# Fitting a nanobody to a ParE-like toxin domain

Charged side chains are comfortable in water, so a binder that covers them must offer something in return. Our site, on a ParE-like toxin domain-containing protein, mixes lysines, arginine and acidic residues with leucines and isoleucines. How should a nanobody meet both kinds of chemistry at once?

All structures and outcomes here are predictions, with no measured affinities behind them.

Target sequence: MKLVAIDRNLKAQKNAQDRIIKKGKELLKAFLRKEVYPKKLRDGYGYKMDINLDWRLFSEDLKVWLIVEHHAYNKLCGVKGTHK

Starting nanobody: QVQLQESGGGLVMTGGSLRLSCAVSGRTSDVYSVAWFRQAPGKEREFVSGMNLYSGSTYSADSVKDRFTISRDKTKNTVYLQMNSLKPEDTAVYYCAATDIPNVYLLPKPSLLDYWGQGTQVTVSS

Co-folded model of the target and the binder:
Amino acid sequence: MKLVAIDRNLKAQKNAQDRIIKKGKELLKAFLRKEVYPKKLRDGYGYKMDINLDWRLFSEDLKVWLIVEHHAYNKLCGVKGTHK
Amino acid sequence: QVQLQESGGGLVMTGGSLRLSCAVSGRTSDVYSVAWFRQAPGKEREFVSGMNLYSGSTYSADSVKDRFTISRDKTKNTVYLQMNSLKPEDTAVYYCAATDIPNVYLLPKPSLLDYWGQGTQVTVSS
Repeated sequence: MKLVAIDRNLKAQKNAQDRIIKKGKELLKAFLRKEVYPKKLRDGYGYKMDINLDWRLFSEDLKVWLIVEHHAYNKLCGVKGTHK
Repeated sequence: QVQLQESGGGLVMTGGSLRLSCAVSGRTSDVYSVAWFRQAPGKEREFVSGMNLYSGSTYSADSVKDRFTISRDKTKNTVYLQMNSLKPEDTAVYYCAATDIPNVYLLPKPSLLDYWGQGTQVTVSS
């Protein structure tokens, strides 16, 4: 999976469209303002927030965030189809 | 691909009520949330109320949350804005907008809304 830097603590999959990056940035800002709470993933894999049905914000530490496709996110966590 | 049509606007007296409708058609599977915005002459478009169509979660601007209620009819792909206790400052063109974002707290940012209706005029007279 190829990642590109968007901001200091934000990276995205190379194929993320500008529309998705914009929505991901605003979702991350809402988290930083404590308006949105991430879902904690099982087995200590990290945290997620839904950008839309197909895209997620993912973080291991709540500090550095990745914009990733839903299916790529599932592979990263080794979990099949159970996260919503 | 997604079409939004507002209706139900008009002239109403201060203290009156009005119900706006937003008919959603086309590729409705791409619509996760709907929001109402309004724009008075010479002012920026402002958020009124929004809804996640799947969870039913809602979020409304503080200026209207005690007077306006967003709702939906699942059988008609229609979202409503019930406006009660109307005031002259509620006079505006009201727009519905749609997005694939599930989180209602993001809906106040108009740049995140993918589809927009043409608007319906609401005029509240003294």

Numbering runs sequentially along each chain, without an antibody scheme. Mutations are always in the nanobody, in CDR1 (position 32), CDR2 (54) or CDR3 (the rest). Each trial is compared with the reference, the best design so far.

## Trial 1: aspartate 100 to asparagine, serine 111 to aspartate

Problem: Asp100 forms salt bridges with the target's Arg19 and Lys23 and a hydrogen bond to its Asn52, while Ser111 grazes its Lys22. What happens when the negative charge moves from 100 to 111?

Solution: The calculation strongly disfavors the pair and finds no reliable pose. Neutral asparagine cannot form salt bridges, a likely cause, though Asp111 may contribute.

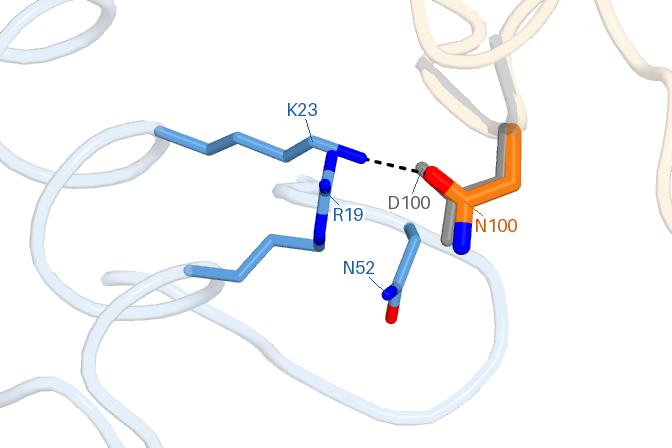
Aspartate 100 to asparagine beside Arg19, Lys23 and Asn52, with the old side chain gray, the new one orange and target residues blue. These views use one predicted model apiece and draw its polar contacts as dashes; the discussion ignores those that don't recur across predictions.

## Trial 2: threonine 99 to glutamine, leucine 112 to phenylalanine

Problem: Thr99 brushes the target's Lys23, and Leu112 rests on Lys22, Lys23 and Glu26 of the same helix. How do two larger side chains fare?

Solution: This is a far poorer predicted binder, with no dependable placement. Either residue could be crowding the helix.

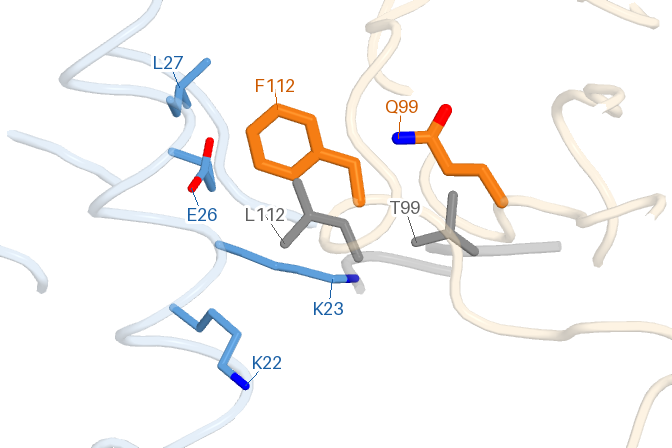
Leucine 112 to phenylalanine and threonine 99 to glutamine, with target Lys22, Lys23, Glu26 and Leu27.

## Trial 3: aspartate 100 to asparagine, leucine 106 to phenylalanine

Problem: Asp100 pairs with the target's Arg19 and Lys23, and Leu106 lies against its Glu26 and Leu27. What do an amide and a ring do here?

Solution: The variant is heavily disfavored and has no trustworthy pose. Sharing Asn100 with trial 1 casts suspicion on the lost charge, without clearing Phe106.

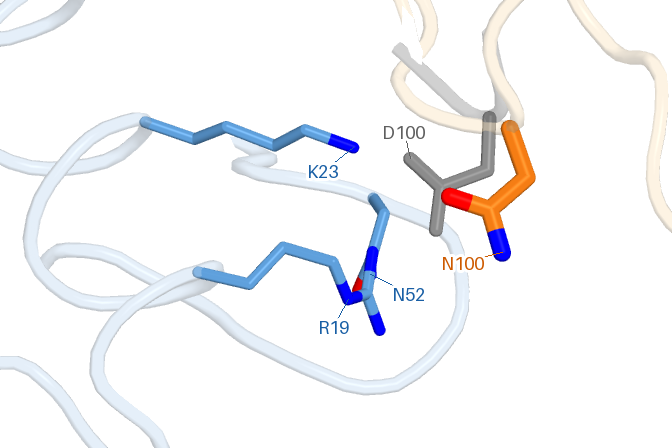
Aspartate 100 to asparagine, overlaid on the earlier pose, with target Arg19, Lys23 and Asn52.

## Trial 4: tyrosine 105 to isoleucine, serine 111 to threonine

Problem: Tyr105 only skims the target's Glu35, as Ser111 does its Lys22. What comes of branched side chains at these positions?

Solution: A much better predicted binder results and becomes the reference. Ile105 settles against Glu35 and Val36, while Thr111 stays peripheral. A compact hydrophobic group probably fits this target loop better than the ring, though neither mutation is tested alone.

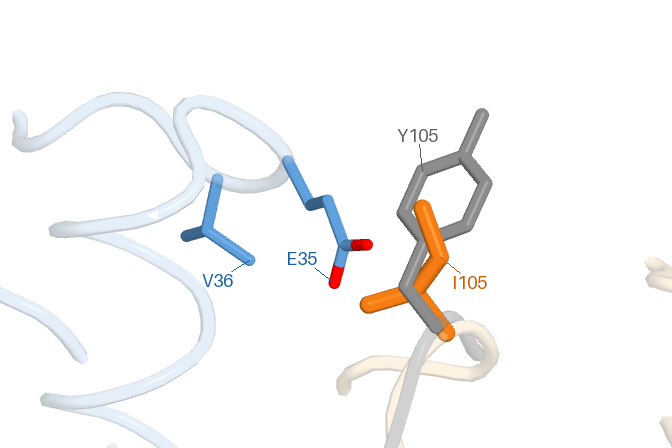
Tyrosine 105 to isoleucine, with target Glu35 and Val36.

## Trial 5: tyrosine 32 to asparagine, isoleucine 101 to leucine, proline 102 to leucine

Problem: Tyr32 leans on the target's Leu53 and Ile101 on its Lys23. Pro102 hardly reaches the target strand from Asp50 to Asn52. How does the trio of replacements compare?

Solution: The calculation favors it, and all three mutations carry forward. Asn32 and Leu101 keep the old contacts. Leu102 packs against Asp50, Asn52 and Leu53 and makes a backbone-to-backbone hydrogen bond with Ile51. Proline lacks a backbone NH and restricts the chain, so replacing it plausibly lets CDR3 pair with the strand.

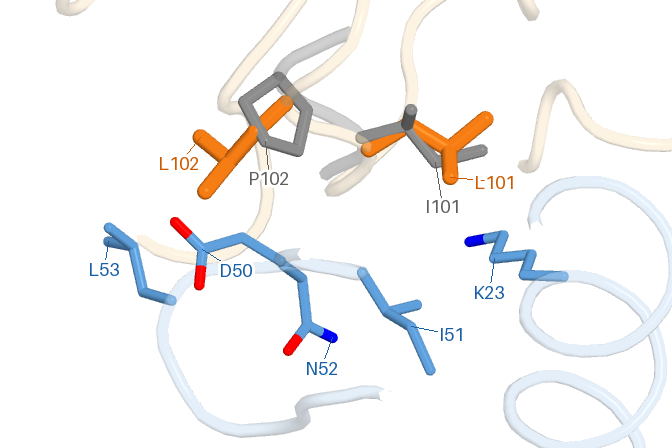
Proline 102 to leucine and isoleucine 101 to leucine, with target Lys23 and Asp50 through Leu53.

## Trial 6: tyrosine 54 to asparagine, leucine 101 to phenylalanine, threonine 111 to arginine

Problem: Tyr54 and Thr111 lightly touch the target's Leu53 and Lys22, respectively, and Leu101 sits on its Lys23. What does this mix of size and charge changes do?

Solution: It is strongly disfavored, despite new contacts. Phe101 adds Leu27 and Ile51, and Arg111 gains a salt bridge with Glu26 and a backbone hydrogen bond to Lys22. Asn54 remains marginal.

However, Arg111 nears the target's Lys29, and the nanobody's Lys109 nears the target's Arg33. Lys109 also loses its packing on Glu26, and Leu112 its packing on Lys22. Repulsion and disturbed packing may outweigh the gains.

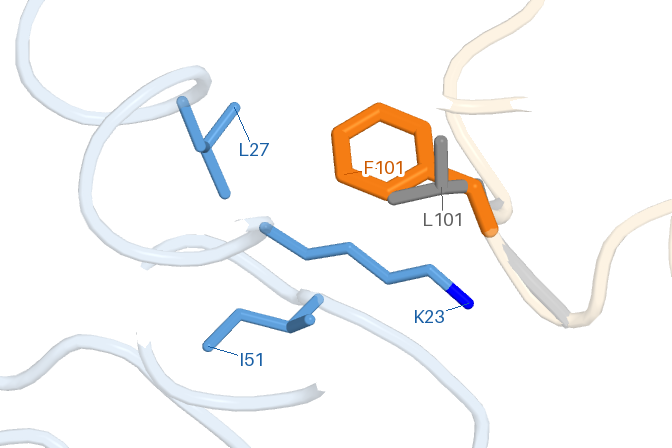
Leucine 101 to phenylalanine, with target Lys23, Leu27 and Ile51.

## Trial 7: threonine 111 to serine, leucine 112 to asparagine

Problem: Thr111 grazes the target's Lys22, while Leu112 covers its Lys22, Lys23 and Glu26. How do more polar residues suit this charged patch?

Solution: They give a poorer predicted binder. Ser111 still grazes Lys22, but Asn112 scarcely meets the helix, and a hydrogen bond from the reference's Thr99 to Lys23 disappears. Lysine and glutamate have nonpolar stems, which leucine probably covers better.

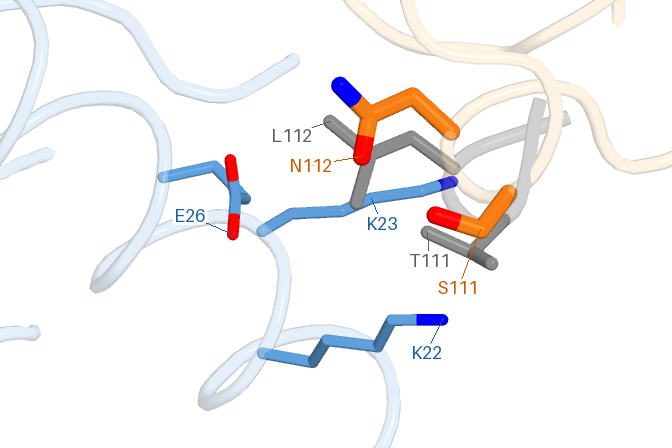
Leucine 112 to asparagine and threonine 111 to serine, with target Lys22, Lys23 and Glu26.

## Trial 8: tyrosine 54 to arginine, asparagine 103 to proline

Problem: Tyr54 sits at the edge of the target's Leu53, and Asn103 just reaches its Leu27 and Val36. What do a flexible chain and a rigid ring bring?

Solution: The pair is favored by the calculation and joins the reference. Arg54 lies against Leu53, presumably through its carbon stem, and Pro103 against Leu27. Proline may also steady the loop, but the credit cannot be divided.

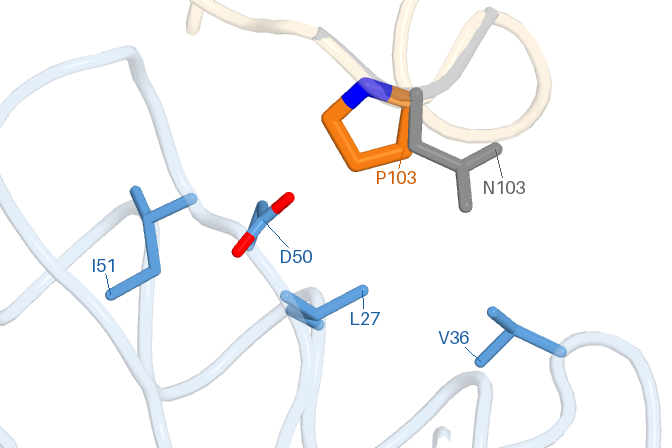
Asparagine 103 to proline, with target Leu27, Val36, Asp50 and Ile51.

## Trial 9: arginine 54 to asparagine, leucine 101 to methionine

Problem: Arg54 rests on the target's Leu53 and Leu101 on its Lys23. What follows from shortening one and making the other unbranched?

Solution: The variant is a much poorer predicted binder. Asn54 hardly reaches Leu53, and Met101 trades Lys23 for Asn52 and Leu53. Both the shorter reach and the lost cover on Lys23 could matter.

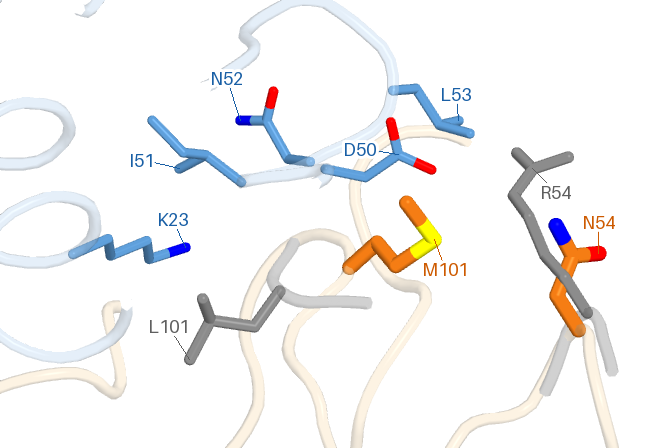
Leucine 101 to methionine and arginine 54 to asparagine, with target Lys23 and Asp50 through Leu53.

## Trial 10: arginine 54 to tyrosine, threonine 99 to valine

Problem: Arg54 contacts the target's Leu53, and Thr99 hydrogen-bonds to its Lys23. How do the original tyrosine and a threonine look-alike perform together?

Solution: The calculation strongly disfavors them and yields no convincing pose. Earlier references accommodate Tyr54, so the likelier cause is valine, which has threonine's shape without its hydroxyl.

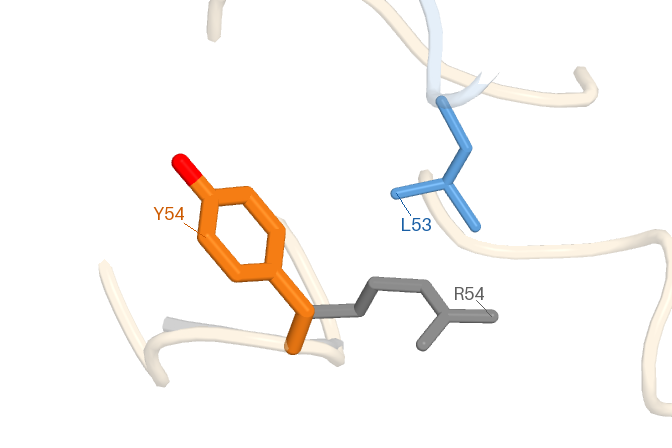
Arginine 54 to tyrosine, overlaid on the earlier pose, with target Leu53.

## Trial 11: arginine 54 to lysine, leucine 102 to alanine, isoleucine 105 to proline

Problem: Arg54 meets the target's Leu53, and Ile105 its Glu35. Leu102 bonds to the target backbone at Ile51 and covers Asn52 and Leu53. What happens with three smaller residues?

Solution: Predicted binding is far poorer. Ala102 keeps the backbone bond but loses its packing, while Lys54 and the nanobody's Asn32 fall back from Leu53. Pro105 still contacts Glu35 and reaches Val36, so uncovering Leu53 looks the likelier cost.

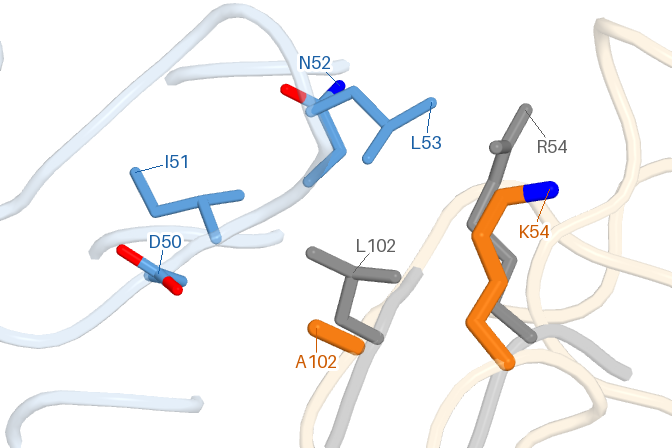
Leucine 102 to alanine and arginine 54 to lysine, with target Asp50 through Leu53.

## Trial 12: leucine 101 to isoleucine, leucine 112 to aspartate

Problem: Both leucines touch the target's Lys23, and Leu112 also spans its Lys22 and Glu26. How does an acid at 112 fare alongside the original isoleucine?

Solution: The combination is heavily disfavored, with no reliable placement. Since the starting design accommodates Ile101, Asp112 is the main suspect. It removes nonpolar cover and could repel Glu26.

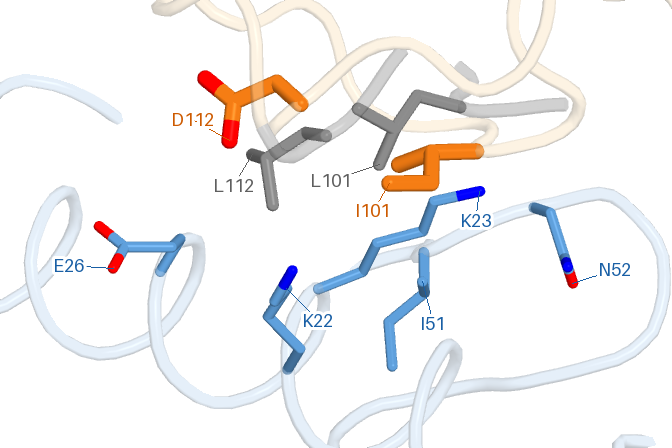
Leucine 112 to aspartate and leucine 101 to isoleucine, overlaid on the earlier pose, with target Lys22, Lys23, Glu26, Ile51 and Asn52.

## Trial 13: aspartate 100 to tyrosine, leucine 102 to tyrosine

Problem: Asp100 engages the target's Arg19, Lys23 and Asn52, and Leu102 lines its Ile51 to Leu53. What do two aromatic rings change?

Solution: They make a far poorer predicted binder whose pose is uncertain. Tyr100 cannot supply the salt bridges, and either ring may be too bulky.

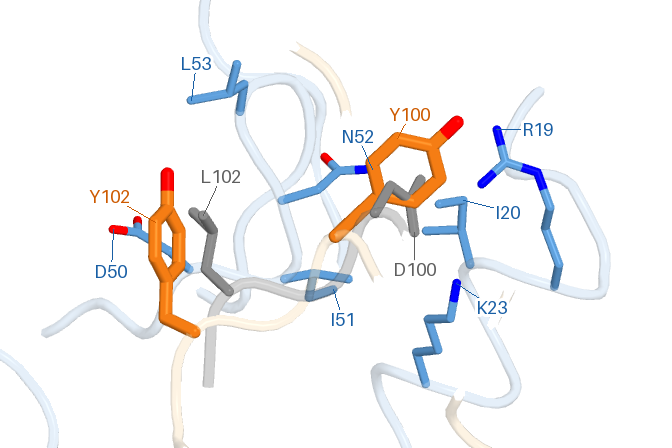
Aspartate 100 to tyrosine and leucine 102 to tyrosine, with target Arg19, Ile20, Lys23 and Asp50 through Leu53.

## Trial 14: proline 103 to valine, isoleucine 105 to histidine

Problem: Pro103 nestles against the target's Leu27 and Ile105 against its Glu35. How do valine and histidine compare?

Solution: The calculation disfavors them. Val103 retains Leu27, but His105 only skims Glu35, much as tyrosine does. Aromatic rings may fit poorly here, and losing proline's rigidity could add to the cost.

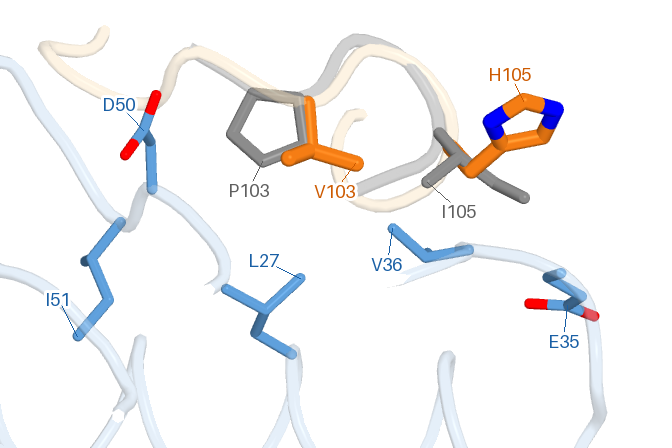
Proline 103 to valine and isoleucine 105 to histidine, with target Leu27, Glu35, Val36, Asp50 and Ile51.

## Trial 15: arginine 54 to tyrosine, leucine 102 to serine

Problem: Arg54 and Leu102 both contact the target's Leu53, and Leu102 also meets its Ile51 and Asn52. What results from a ring at one position and a small polar group at the other?

Solution: This is a poorer predicted binder. Tyr54 packs against Leu53, while Ser102 keeps only the backbone bond to Ile51. As with alanine, that bond seems insufficient without a side chain covering Asn52 and Leu53.

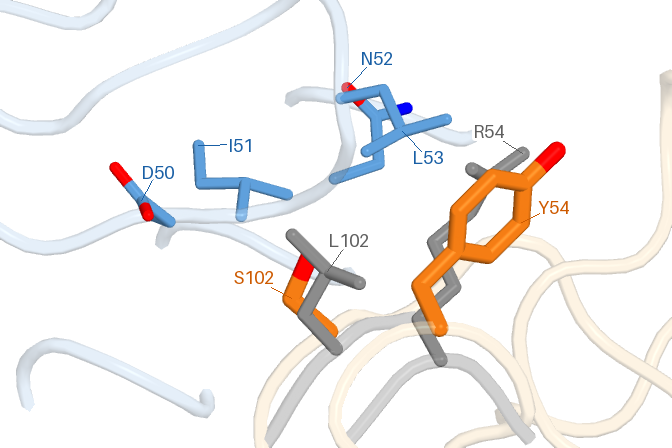
Leucine 102 to serine and arginine 54 to tyrosine, with target Asp50 through Leu53.

## Trial 16: leucine 102 to aspartate, leucine 106 to serine

Problem: Leu102 covers the target's Asn52 and Leu53, and Leu106 its Glu26 and Leu27. What if both become polar?

Solution: The variant is strongly disfavored and lacks a credible pose. Losing two hydrophobic contacts is a plausible cause, and Asp102 may also repel the target's Asp50.

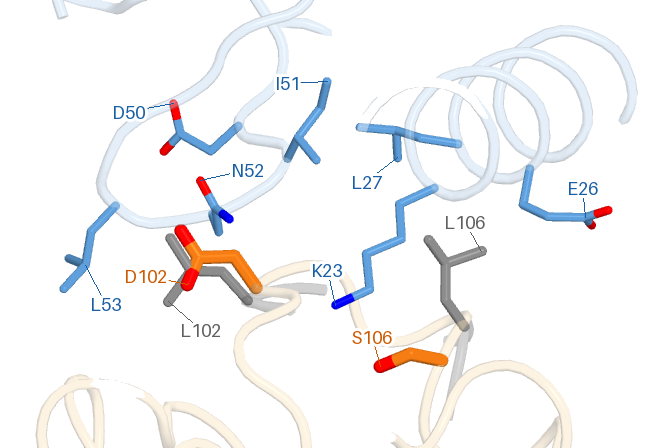
Leucine 102 to aspartate and leucine 106 to serine, with target Lys23, Glu26, Leu27 and Asp50 through Leu53.

## Trial 17: aspartate 100 to asparagine, leucine 102 to phenylalanine

Problem: Asp100 bridges the target's Arg19 and Lys23, and Leu102 sits beside its Asn52 and Leu53. How does a neutral amide work with a larger hydrophobic neighbor?

Solution: Predicted binding is much poorer, with no dependable pose. Every variant lacking Asp100 shares this result, which implicates its charge, although each carries a second mutation.

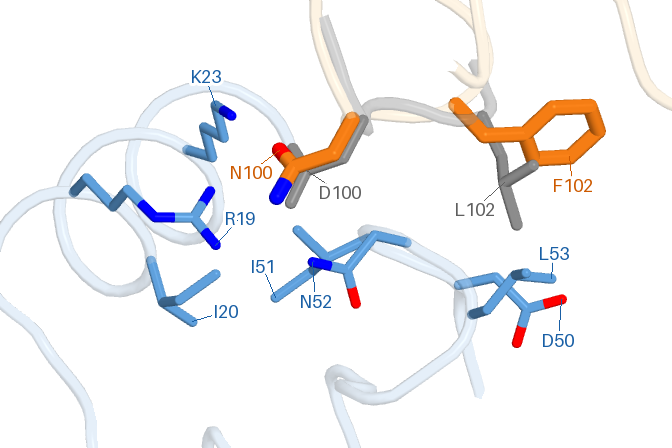
Leucine 102 to phenylalanine and aspartate 100 to asparagine, overlaid on the earlier pose, with target Arg19, Ile20, Lys23 and Asp50 through Leu53.

## The final design

The best design is the reference from trial 8, carrying Asn32, Arg54, Leu101, Leu102, Pro103, Ile105 and Thr111. It is a far better predicted binder than the start, with a confidently modelled interface.

Final nanobody: QVQLQESGGGLVMTGGSLRLSCAVSGRTSDVNSVAWFRQAPGKEREFVSGMNLRSGSTYSADSVKDRFTISRDKTKNTVYLQMNSLKPEDTAVYYCAATDLLPVILLPKPTLLDYWGQGTQVTVSS

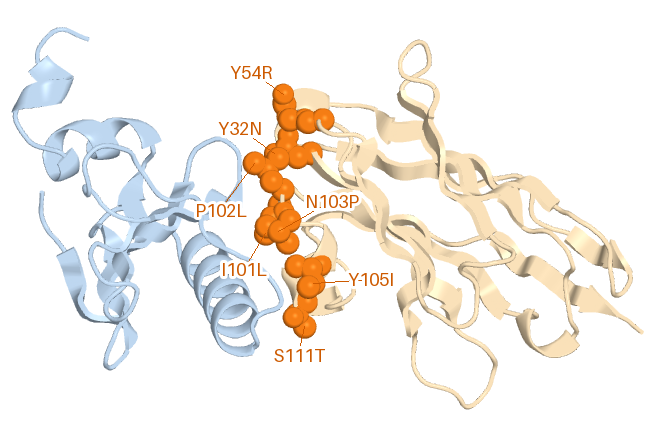
The final complex, with the target pale blue, the nanobody pale orange and side chains that differ from the start as orange spheres.

## What this target wants

The predictions favor a polar core in CDR3. Asp100 pairs with the target's Arg19 and Lys23 and hydrogen-bonds to Asn52, while Thr99's hydroxyl and Asp114's charge also engage Lys23. Nearby, the nanobody's Lys109 forms a salt bridge with the target's Glu26.

Around that core, they favor medium-sized nonpolar side chains. The nanobody's Leu101, Leu106 and Leu112 cover the target helix, Pro103 meets its Leu27, and Ile105 its Glu35. Position 102 appears to need both a backbone bond to the target's Ile51 and leucine-like bulk beside Leu53, which the nanobody's Asn32 and Arg54 also touch.

The predictions disfavor variants that neutralize position 100, remove the hydroxyl at 99, shrink or polarize the leucines, add rings within CDR3's contact surface, or bring positive charge near the target's Lys29 and Arg33. Because mutations always come in groups, each single-position preference remains an inference.